# Mutating a minibinder against ketosteroid isomerase

The target is a bacterial ketosteroid isomerase.

Target sequence: MPLAQDISKERDLLKLVYAAFNRRDIDAILPRMKSDVHWPNGMEGGWVHGHEGVRAYWTRRWGLIDPQVEPVSIEAADNGRVTVNVHQVVRDLAGTVLMDRTVQHVYSFSDGLILGMEIRE

Starting binder: SSPSSRFERRFRQFLRLIRRIKRALGRAEERLFLSLLRRASDSDSSESAVEALREILRRNNVSFGDDEIDILRFVARFLLYLP

Predicted structure:
Amino acid sequence: MPLAQDISKERDLLKLVYAAFNRRDIDAILPRMKSDVHWPNGMEGGWVHGHEGVRAYWTRRWGLIDPQVEPVSIEAADNGRVTVNVHQVVRDLAGTVLMDRTVQHVYSFSDGLILGMEIRE
Amino acid sequence: SSPSSRFERRFRQFLRLIRRIKRALGRAEERLFLSLLRRASDSDSSESAVEALREILRRNNVSFGDDEIDILRFVARFLLYLP
């Protein structure tokens, strides 16, 4: 197994996804996801599935909080996955900082599209 | 009520509590508070972080009980699930 996979395409895709998320541009993001994408449900636990699931979930969360998510580094991980170290600052809708932390997002891909994501500390 | 409705109610409680806490803290203590809140949502180190959160709140005369600590931990954990 090569220790360093070429993830240039995944890195470029993920940079675009984080920038689009910070702009609230769902329509720029969903075409980069598989139709059966799975995404962690931070509100109810378990998973959100599919494009319309992700749209509803993010739209609902943006009705409650104003998150900004900055990828600090993007590295190859095992089994074709990609780890993003993310600095996230979450404000309420009045601008008060609720959370300021670094987390890891681990992405899986299929056919060059995001198949899923999981969150690690 | 549904799980989503219950989450939104607890999230509103969290917002009210956070605003009250931030009004009571200075800038340096606010940074420490946010760091401790992050650690309190982490299962591996949560007990020591929770005690430190209680101490910051106590010395700044912020009224709280176990329910307020539970609200802080519950919602802080869900804020990890971004985007």
């Amino acid at each position: 197994m090569p220790l360093a996979q070429d993830i240039s395409k995944e890195r470029d895709l993920l940079k675009l996804v984080y920038a689009a998320f910070n702009r609230r541009d769902i329509d720029a993001i969903l075409p980069r996801m598989k139709s059966d994408v799975h995404w962690p449900n931070g509100m109810e636990g378990g998973w959100v599935h599919g494009h319309e699931g992700v749209r509803a979930y993010w739209t609902r969360r943006w009705g409650l909080i104003d998150p900004q998510v900055e990828p600090v580094s993007i590295e190859a991980a095992d089994n074709g996955r990609v780890t993003v170290n993310v600095h996230q600052v979450v404000r309420d809708l009045a601008g008060t900082v609720l959370m300021d932390r670094t987390v890891q997002h681990v992405y899986s891909f299929s056919d060059g599209l995001i198949l899923g994501m999981e969150i690690r500390e | 009520s549904s799980p989503s409705s219950r989450f939104e109610r607890r999230f509103r409680q969290f917002l009210r509590l956070i605003r009250r806490i931030k009004r009571a803290l200075g800038r340096a203590e606010e940074r420490l508070f946010l760091s401790l809140l992050r650690r309190a949502s982490d299962s591996d180190s949560s007990e020591s972080a929770v005690e430190a959160l209680r101490e910051i709140l106590r010395r700044n005369n912020v009224s709280f009980g176990d329910d307020e600590i539970d609200i802080l931990r519950f919602v802080a954990r869900f804020l990890l699930y971004l985007p």

Every structure here is predicted, and every binding outcome is computed from those structures rather than measured.

## R38L and P83W

R38L with P83W, compared with the starting binder, produces tighter predicted binding. In binder helix 2, R38 paired with target E121 but sat near the like-charged R101; leucine rests against R101 without that repulsion. At the C-terminus, tryptophan keeps proline's contacts with target F21, W39 and H105 and reaches Y18, V69, M117 and I119, apparently filling a hydrophobic pocket more fully. Either mutation could be responsible, and both enter the parent, the design that subsequent mutants build on.

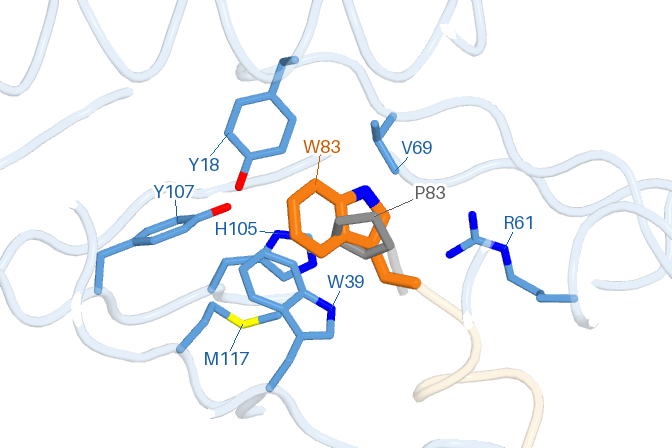
P83W with target Y18, W39, V69 and H105, showing the old side chain in gray, the new one in orange and target residues in blue. Each close-up shows one of several predicted models, with close polar atoms joined by dashes; the text follows the consensus of the predictions, so the two can differ.

## S4W, E8K, L15M and L34R

Bottom line on these mutations: poorer predicted binding. Near the binder's N-terminus, W4 trades hydrogen bonds to target E44 for contact with M43 and L64. In helix 1, E8K removes a salt bridge to target R60, a plausible cost. M15 adds contact with target L98, while R34, like the leucine before it, only grazes V97. The parent stays.

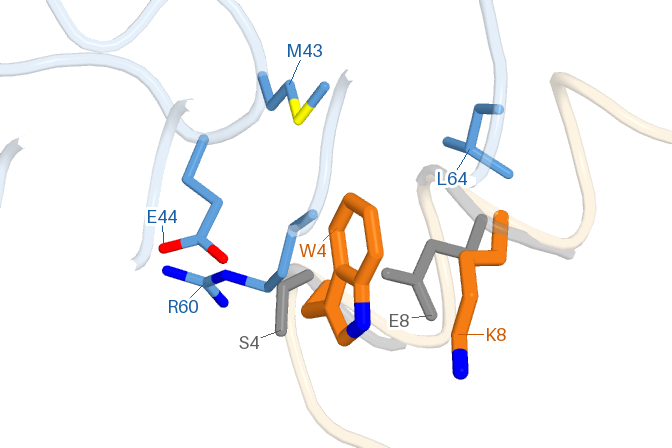
S4W and E8K near target M43, E44, R60 and L64.

## L79I

Status of L79I: predicted affinity diminished versus the parent. In binder helix 4, L79 lies against target L98 and M99, and its backbone hydrogen-bonds to Q88. Isoleucine only brushes these residues. The two side chains are equally large and greasy, so the likely problem is shape: isoleucine branches closer to the backbone. Leucine is kept.

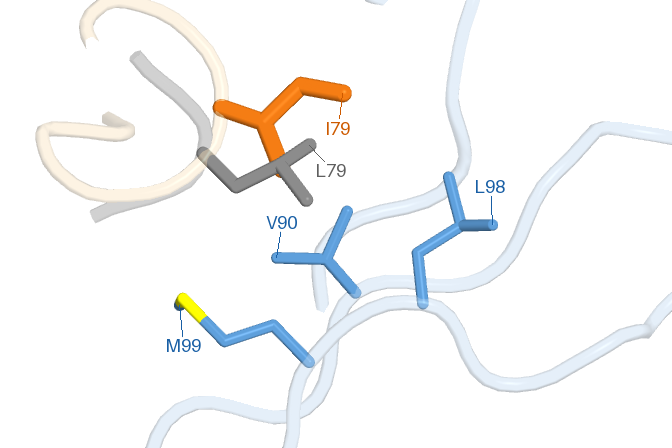
L79I beside target V90, L98 and M99.

## F14M, L80P and L82F

This trio, compared with the parent, produces far looser predicted binding and is dropped. In the parent, F14 touches target L98, L80 meets M99, R101 and E121, and L82 in the C-terminal loop covers G42, M43 and I65. The mutant cannot be placed reliably, so its contacts are unknown. Proline may distort the end of helix 4, but its effect is not isolated.

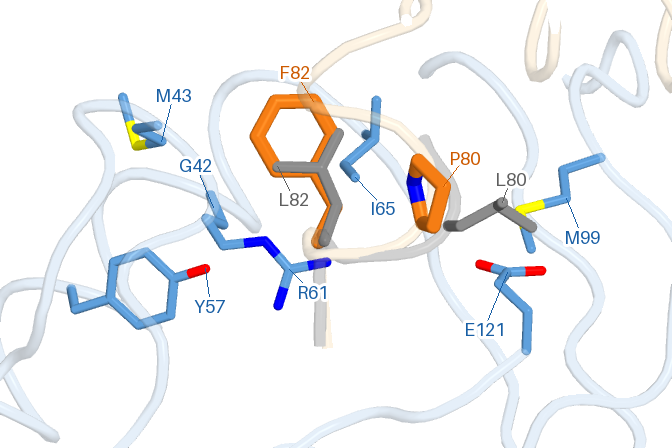
L82F and L80P with target G42, M43, I65, M99 and E121.

## F78Y and L82R

Bottom line on F78Y with L82R: poorer predicted binding. In helix 4, tyrosine sits more closely against target G42 and M43 than phenylalanine did. R82, however, gives up leucine's contacts with target M43 and I65, touching I119 and hydrogen-bonding to R61 through its backbone. A positive charge may be a poor fit between these hydrophobic residues and a target arginine. Neither mutation is kept.

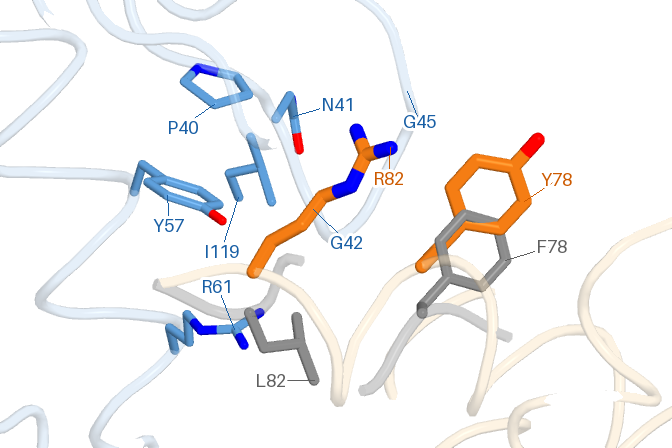
L82R and F78Y near target G42, Y57, R61 and I119.

## F78R

Status of F78R: predicted affinity improved over the parent. F78 only skimmed the target loop at G42, M43 and G45, whereas arginine hydrogen-bonds to the M43 backbone. Nearby, binder R77 gains a salt bridge and Y81 a hydrogen bond, both to target E121. The benefit may therefore come partly from how the neighbors settle. R78 joins the parent.

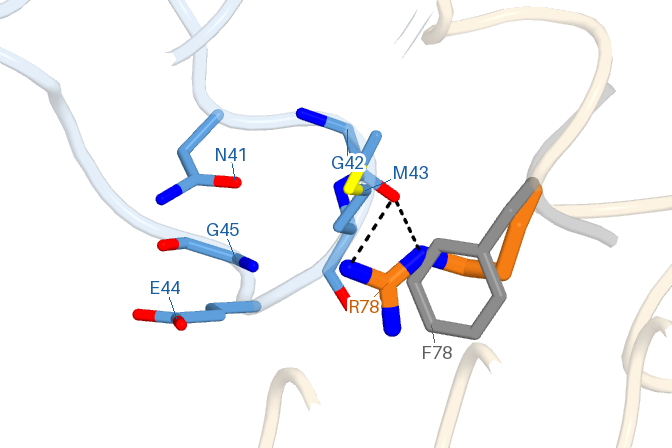
F78R beside the target loop from N41 to G45.

## L15Q, R78S and W83F

Together these mutations produce about the same predicted binding as the parent. Q15 lets go of target D92 and L98, and S78 loses the hydrogen bond to M43. F83 retains most of tryptophan's pocket contacts, though not the one with target I119 or the hydrogen bond to H105. The smaller ring seems adequate, although gains and losses could be cancelling. The parent is unchanged.

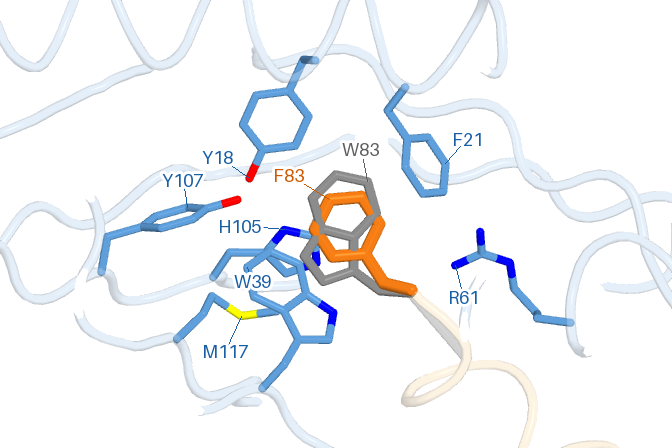
W83F among target Y18, F21, W39, H105 and M117.

## R78M, L79K and Y81R

Bottom line on this helix 4 set: much poorer predicted binding, with no trustworthy placement on the target. In the parent, R78 bonds to the target M43 backbone, L79 touches L98, and Y81 engages Y57, I119 and E121. Putting a charged lysine at the hydrophobic contact made by L79 is one suspect, but the mutations cannot be separated. All are discarded.

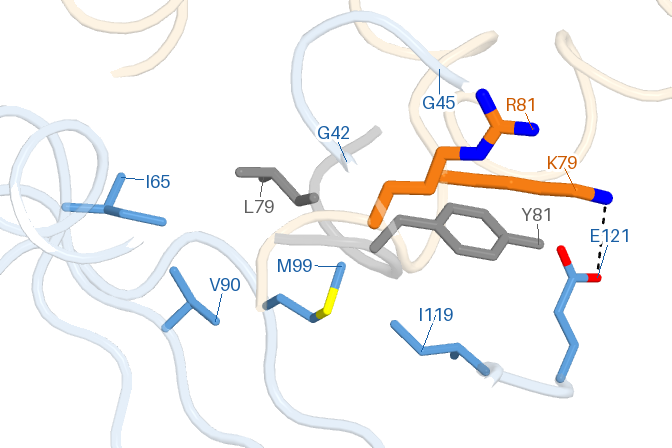
Y81R and L79K with target I65, V90, M99, I119 and E121.

## L15A, L80I and L82P

Status of these mutations: predicted affinity greatly diminished versus the parent. A15 loses target L98 and hardly reaches D92, and I80 loses R101. P82 abandons leucine's contacts with target G42, M43 and I65, while neighboring W83 loses its backbone hydrogen bond to target W39. Proline's rigid backbone plausibly misaligns the binder's tail. The parent stands.

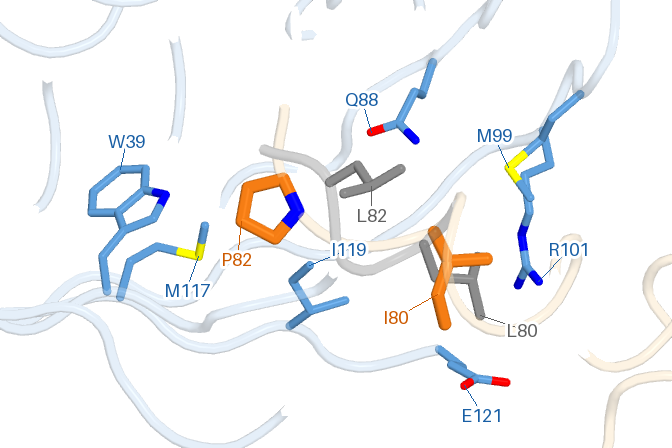
L82P and L80I near target W39, Q88, M99 and E121, with the old binder overlaid on the new pose.

## L82F

L82F alone, compared with the parent, produces looser predicted binding. Phenylalanine touches the same target residues as leucine, namely G42, M43, R61 and I65, and adds a backbone hydrogen bond to Q88. These contacts do not explain the loss, though the flat, bulkier ring may fit less comfortably. L82 stays.

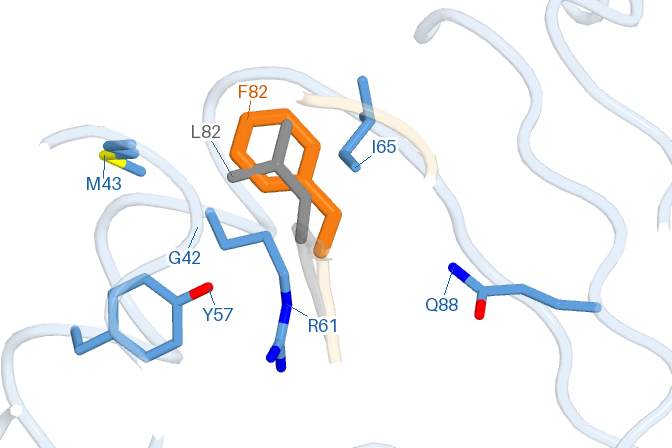
L82F among target G42, M43, R61, I65 and Q88.

## L34V

Bottom line on L34V: poorer predicted binding. In binder helix 2, L34 makes only glancing contact with target V97 and L98, and valine makes none that lasts. So small a change at the interface hardly accounts for the result; valine's lower preference for helices might contribute. The mutation is set aside.

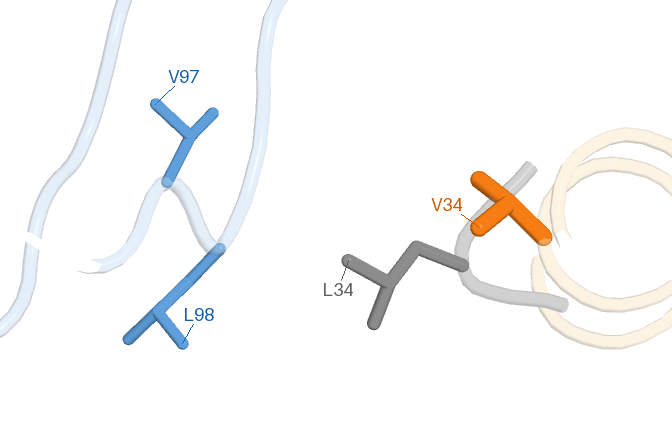
L34V near target V97 and L98.

## E8K, I18V, R77Q and L82E

Status of this set: predicted affinity far below the parent's. K8 loses the salt bridge to target R60, Q77 loses the one to E121, and V18 gives up faint contacts with T96 and L98. E82 forms a new salt bridge with target R61 but leaves G42 and M43. That charge pair evidently does not offset the combined changes, and none is carried forward.

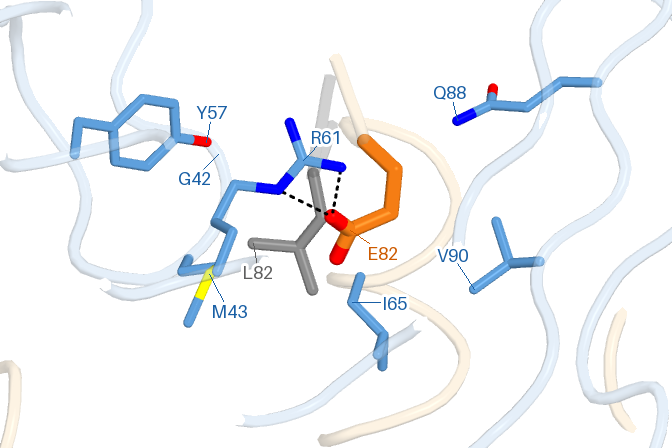
L82E with target G42, M43, R61, I65 and V90.

## F11Y, L37I, R39D and W83F

These mutations, compared with the parent, produce tighter predicted binding. In helix 1, Y11 keeps phenylalanine's contacts with target L64, I65 and L98 and adds a hydrogen bond to the L64 backbone. In helix 2, binder R39 had no lasting contact, but D39 forms a salt bridge with target R101, and binder S35 gains a backbone hydrogen bond to the same arginine. Position 37 stays off the interface, and F83 again holds most of the pocket. The new polar bonds are plausible contributors, and the whole set enters the parent.

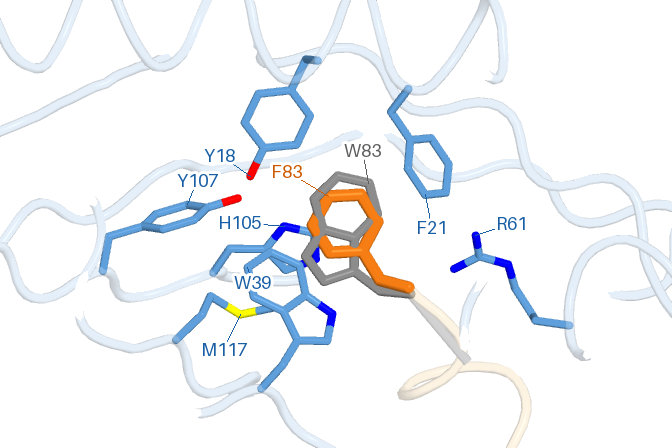
W83F with target Y18, F21, W39, H105 and M117.

## F7E and L15G

Bottom line on F7E with L15G: poorer predicted binding. In helix 1, F7 lay against target M43 and L64, while glutamate scarcely reaches M43. G15 has only a tenuous contact with target D92, and binder Y11 loses its hydrogen bond to L64. Lost hydrophobic contact and a helix loosened by glycine could both matter. The parent is retained.

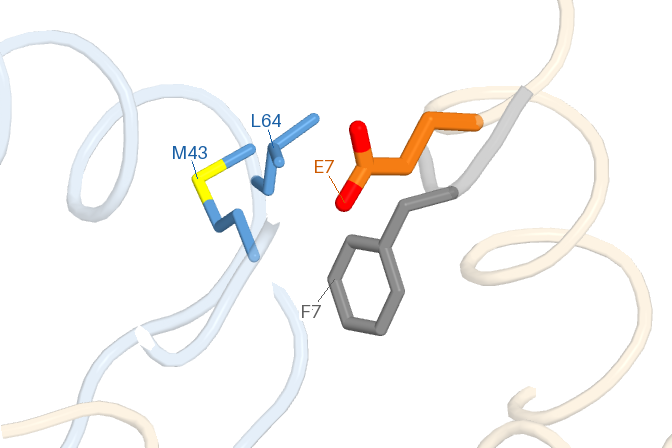
F7E near target M43 and L64, with the old binder overlaid on the new pose.

## L38F

Status of L38F: predicted affinity essentially retained from the parent. Both side chains lie against target M99 and R101. With the ring present, binder S35 and L80 lose their contacts with R101, and L79 loses M99. The site appears to tolerate extra bulk without rewarding it, so L38 stays.

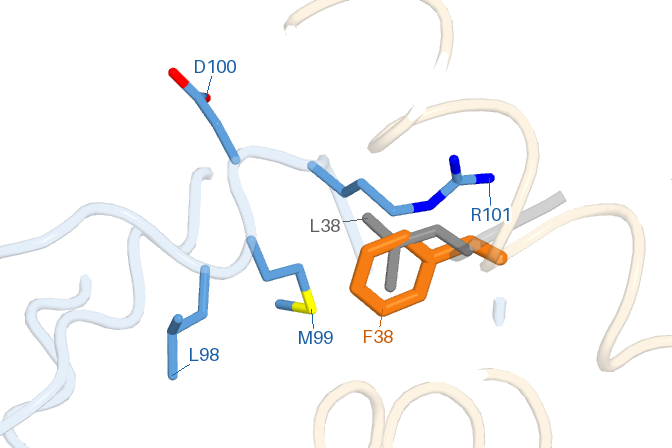
L38F beside target L98, M99, D100 and R101.

## S4A, L80A and Y81R

This combination, compared with the parent, produces tighter predicted binding. Binder position 4 has no lasting contact before or after. A80 keeps target M99 but releases R101 and E121. R81 loses tyrosine's contacts with target I119 and E121, and its backbone hydrogen-bonds to Y57. These mostly reduced contacts do not explain the gain. The result does show that Y81R, earlier part of a much weaker mutant, can be accommodated. All three mutations join the parent.

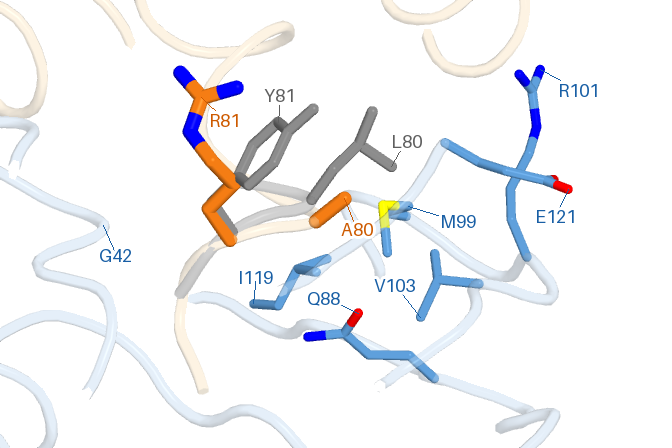
L80A and Y81R near target M99, R101, I119 and E121.

## R10L, E30L and D42Q

Bottom line on these mutations: predicted binding about unaffected. Binder position 10 stays clear of the target, L30 loses glutamate's faint contact with target T96, and Q42 just reaches R101 and E121 where aspartate made no lasting contact. These positions seem too peripheral to matter much, and the parent is unchanged.

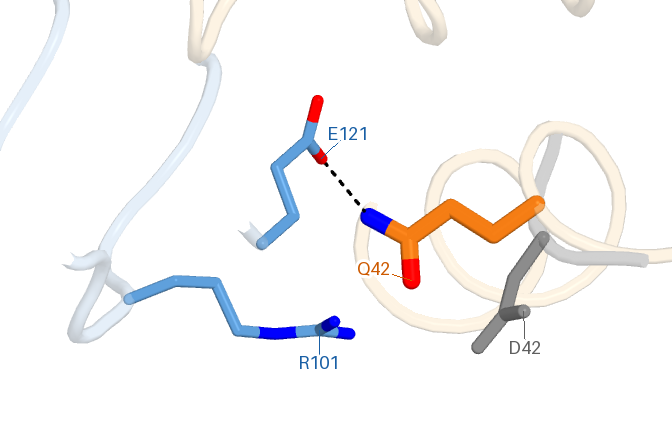
D42Q near target R101 and E121.

## The resulting design

The best design overall is the parent formed by S4A, L80A and Y81R. Relative to the start, it carries S4A, F11Y, L37I, R38L, R39D, F78R, L80A, Y81R and P83F. Its predicted binding is far better, and its interface is modelled with confidence.

Final binder: SSPASRFERRYRQFLRLIRRIKRALGRAEERLFLSLILDASDSDSSESAVEALREILRRNNVSFGDDEIDILRFVARRLARLF

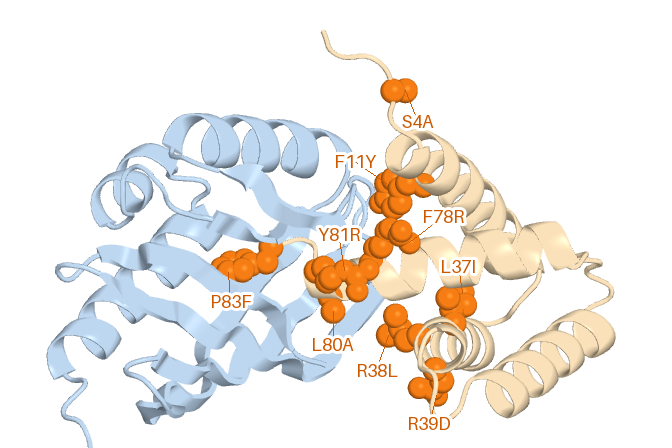
The whole final complex, with the target in pale blue, the binder in pale orange and side chains that differ from the start as orange spheres.

## What this target wants from a binder

The predictions favor an aromatic residue at binder position 83, in the pocket lined by target Y18, F21, W39, V69, H105 and M117; both phenylalanine and tryptophan appear in improved designs. They favor leucine at 82, against target G42, M43 and I65, and at 79, against L98 and M99. Shape seems to matter at both, since even hydrophobic replacements lower predicted affinity.

Along helix 1, the favored designs place F7 against target M43, Y11 against L64 and I65, and F14 against L98. Acidic residues at binder positions 8 and 39 meet target R60 and R101, while leucine or phenylalanine serves at 38. Arginine at 78 improves on phenylalanine in the predictions, although its hydrogen bond is not a steady feature of the final model. A small residue at 80 and arginine at 81 work together in the best design.

The predictions argue against L79I, L82F and L34V, each unfavorable alone. With less certainty, because they appear only in combinations, they also discourage proline at 80 or 82, charge at 7, 79 or 82, lysine at 8 and glycine at 15.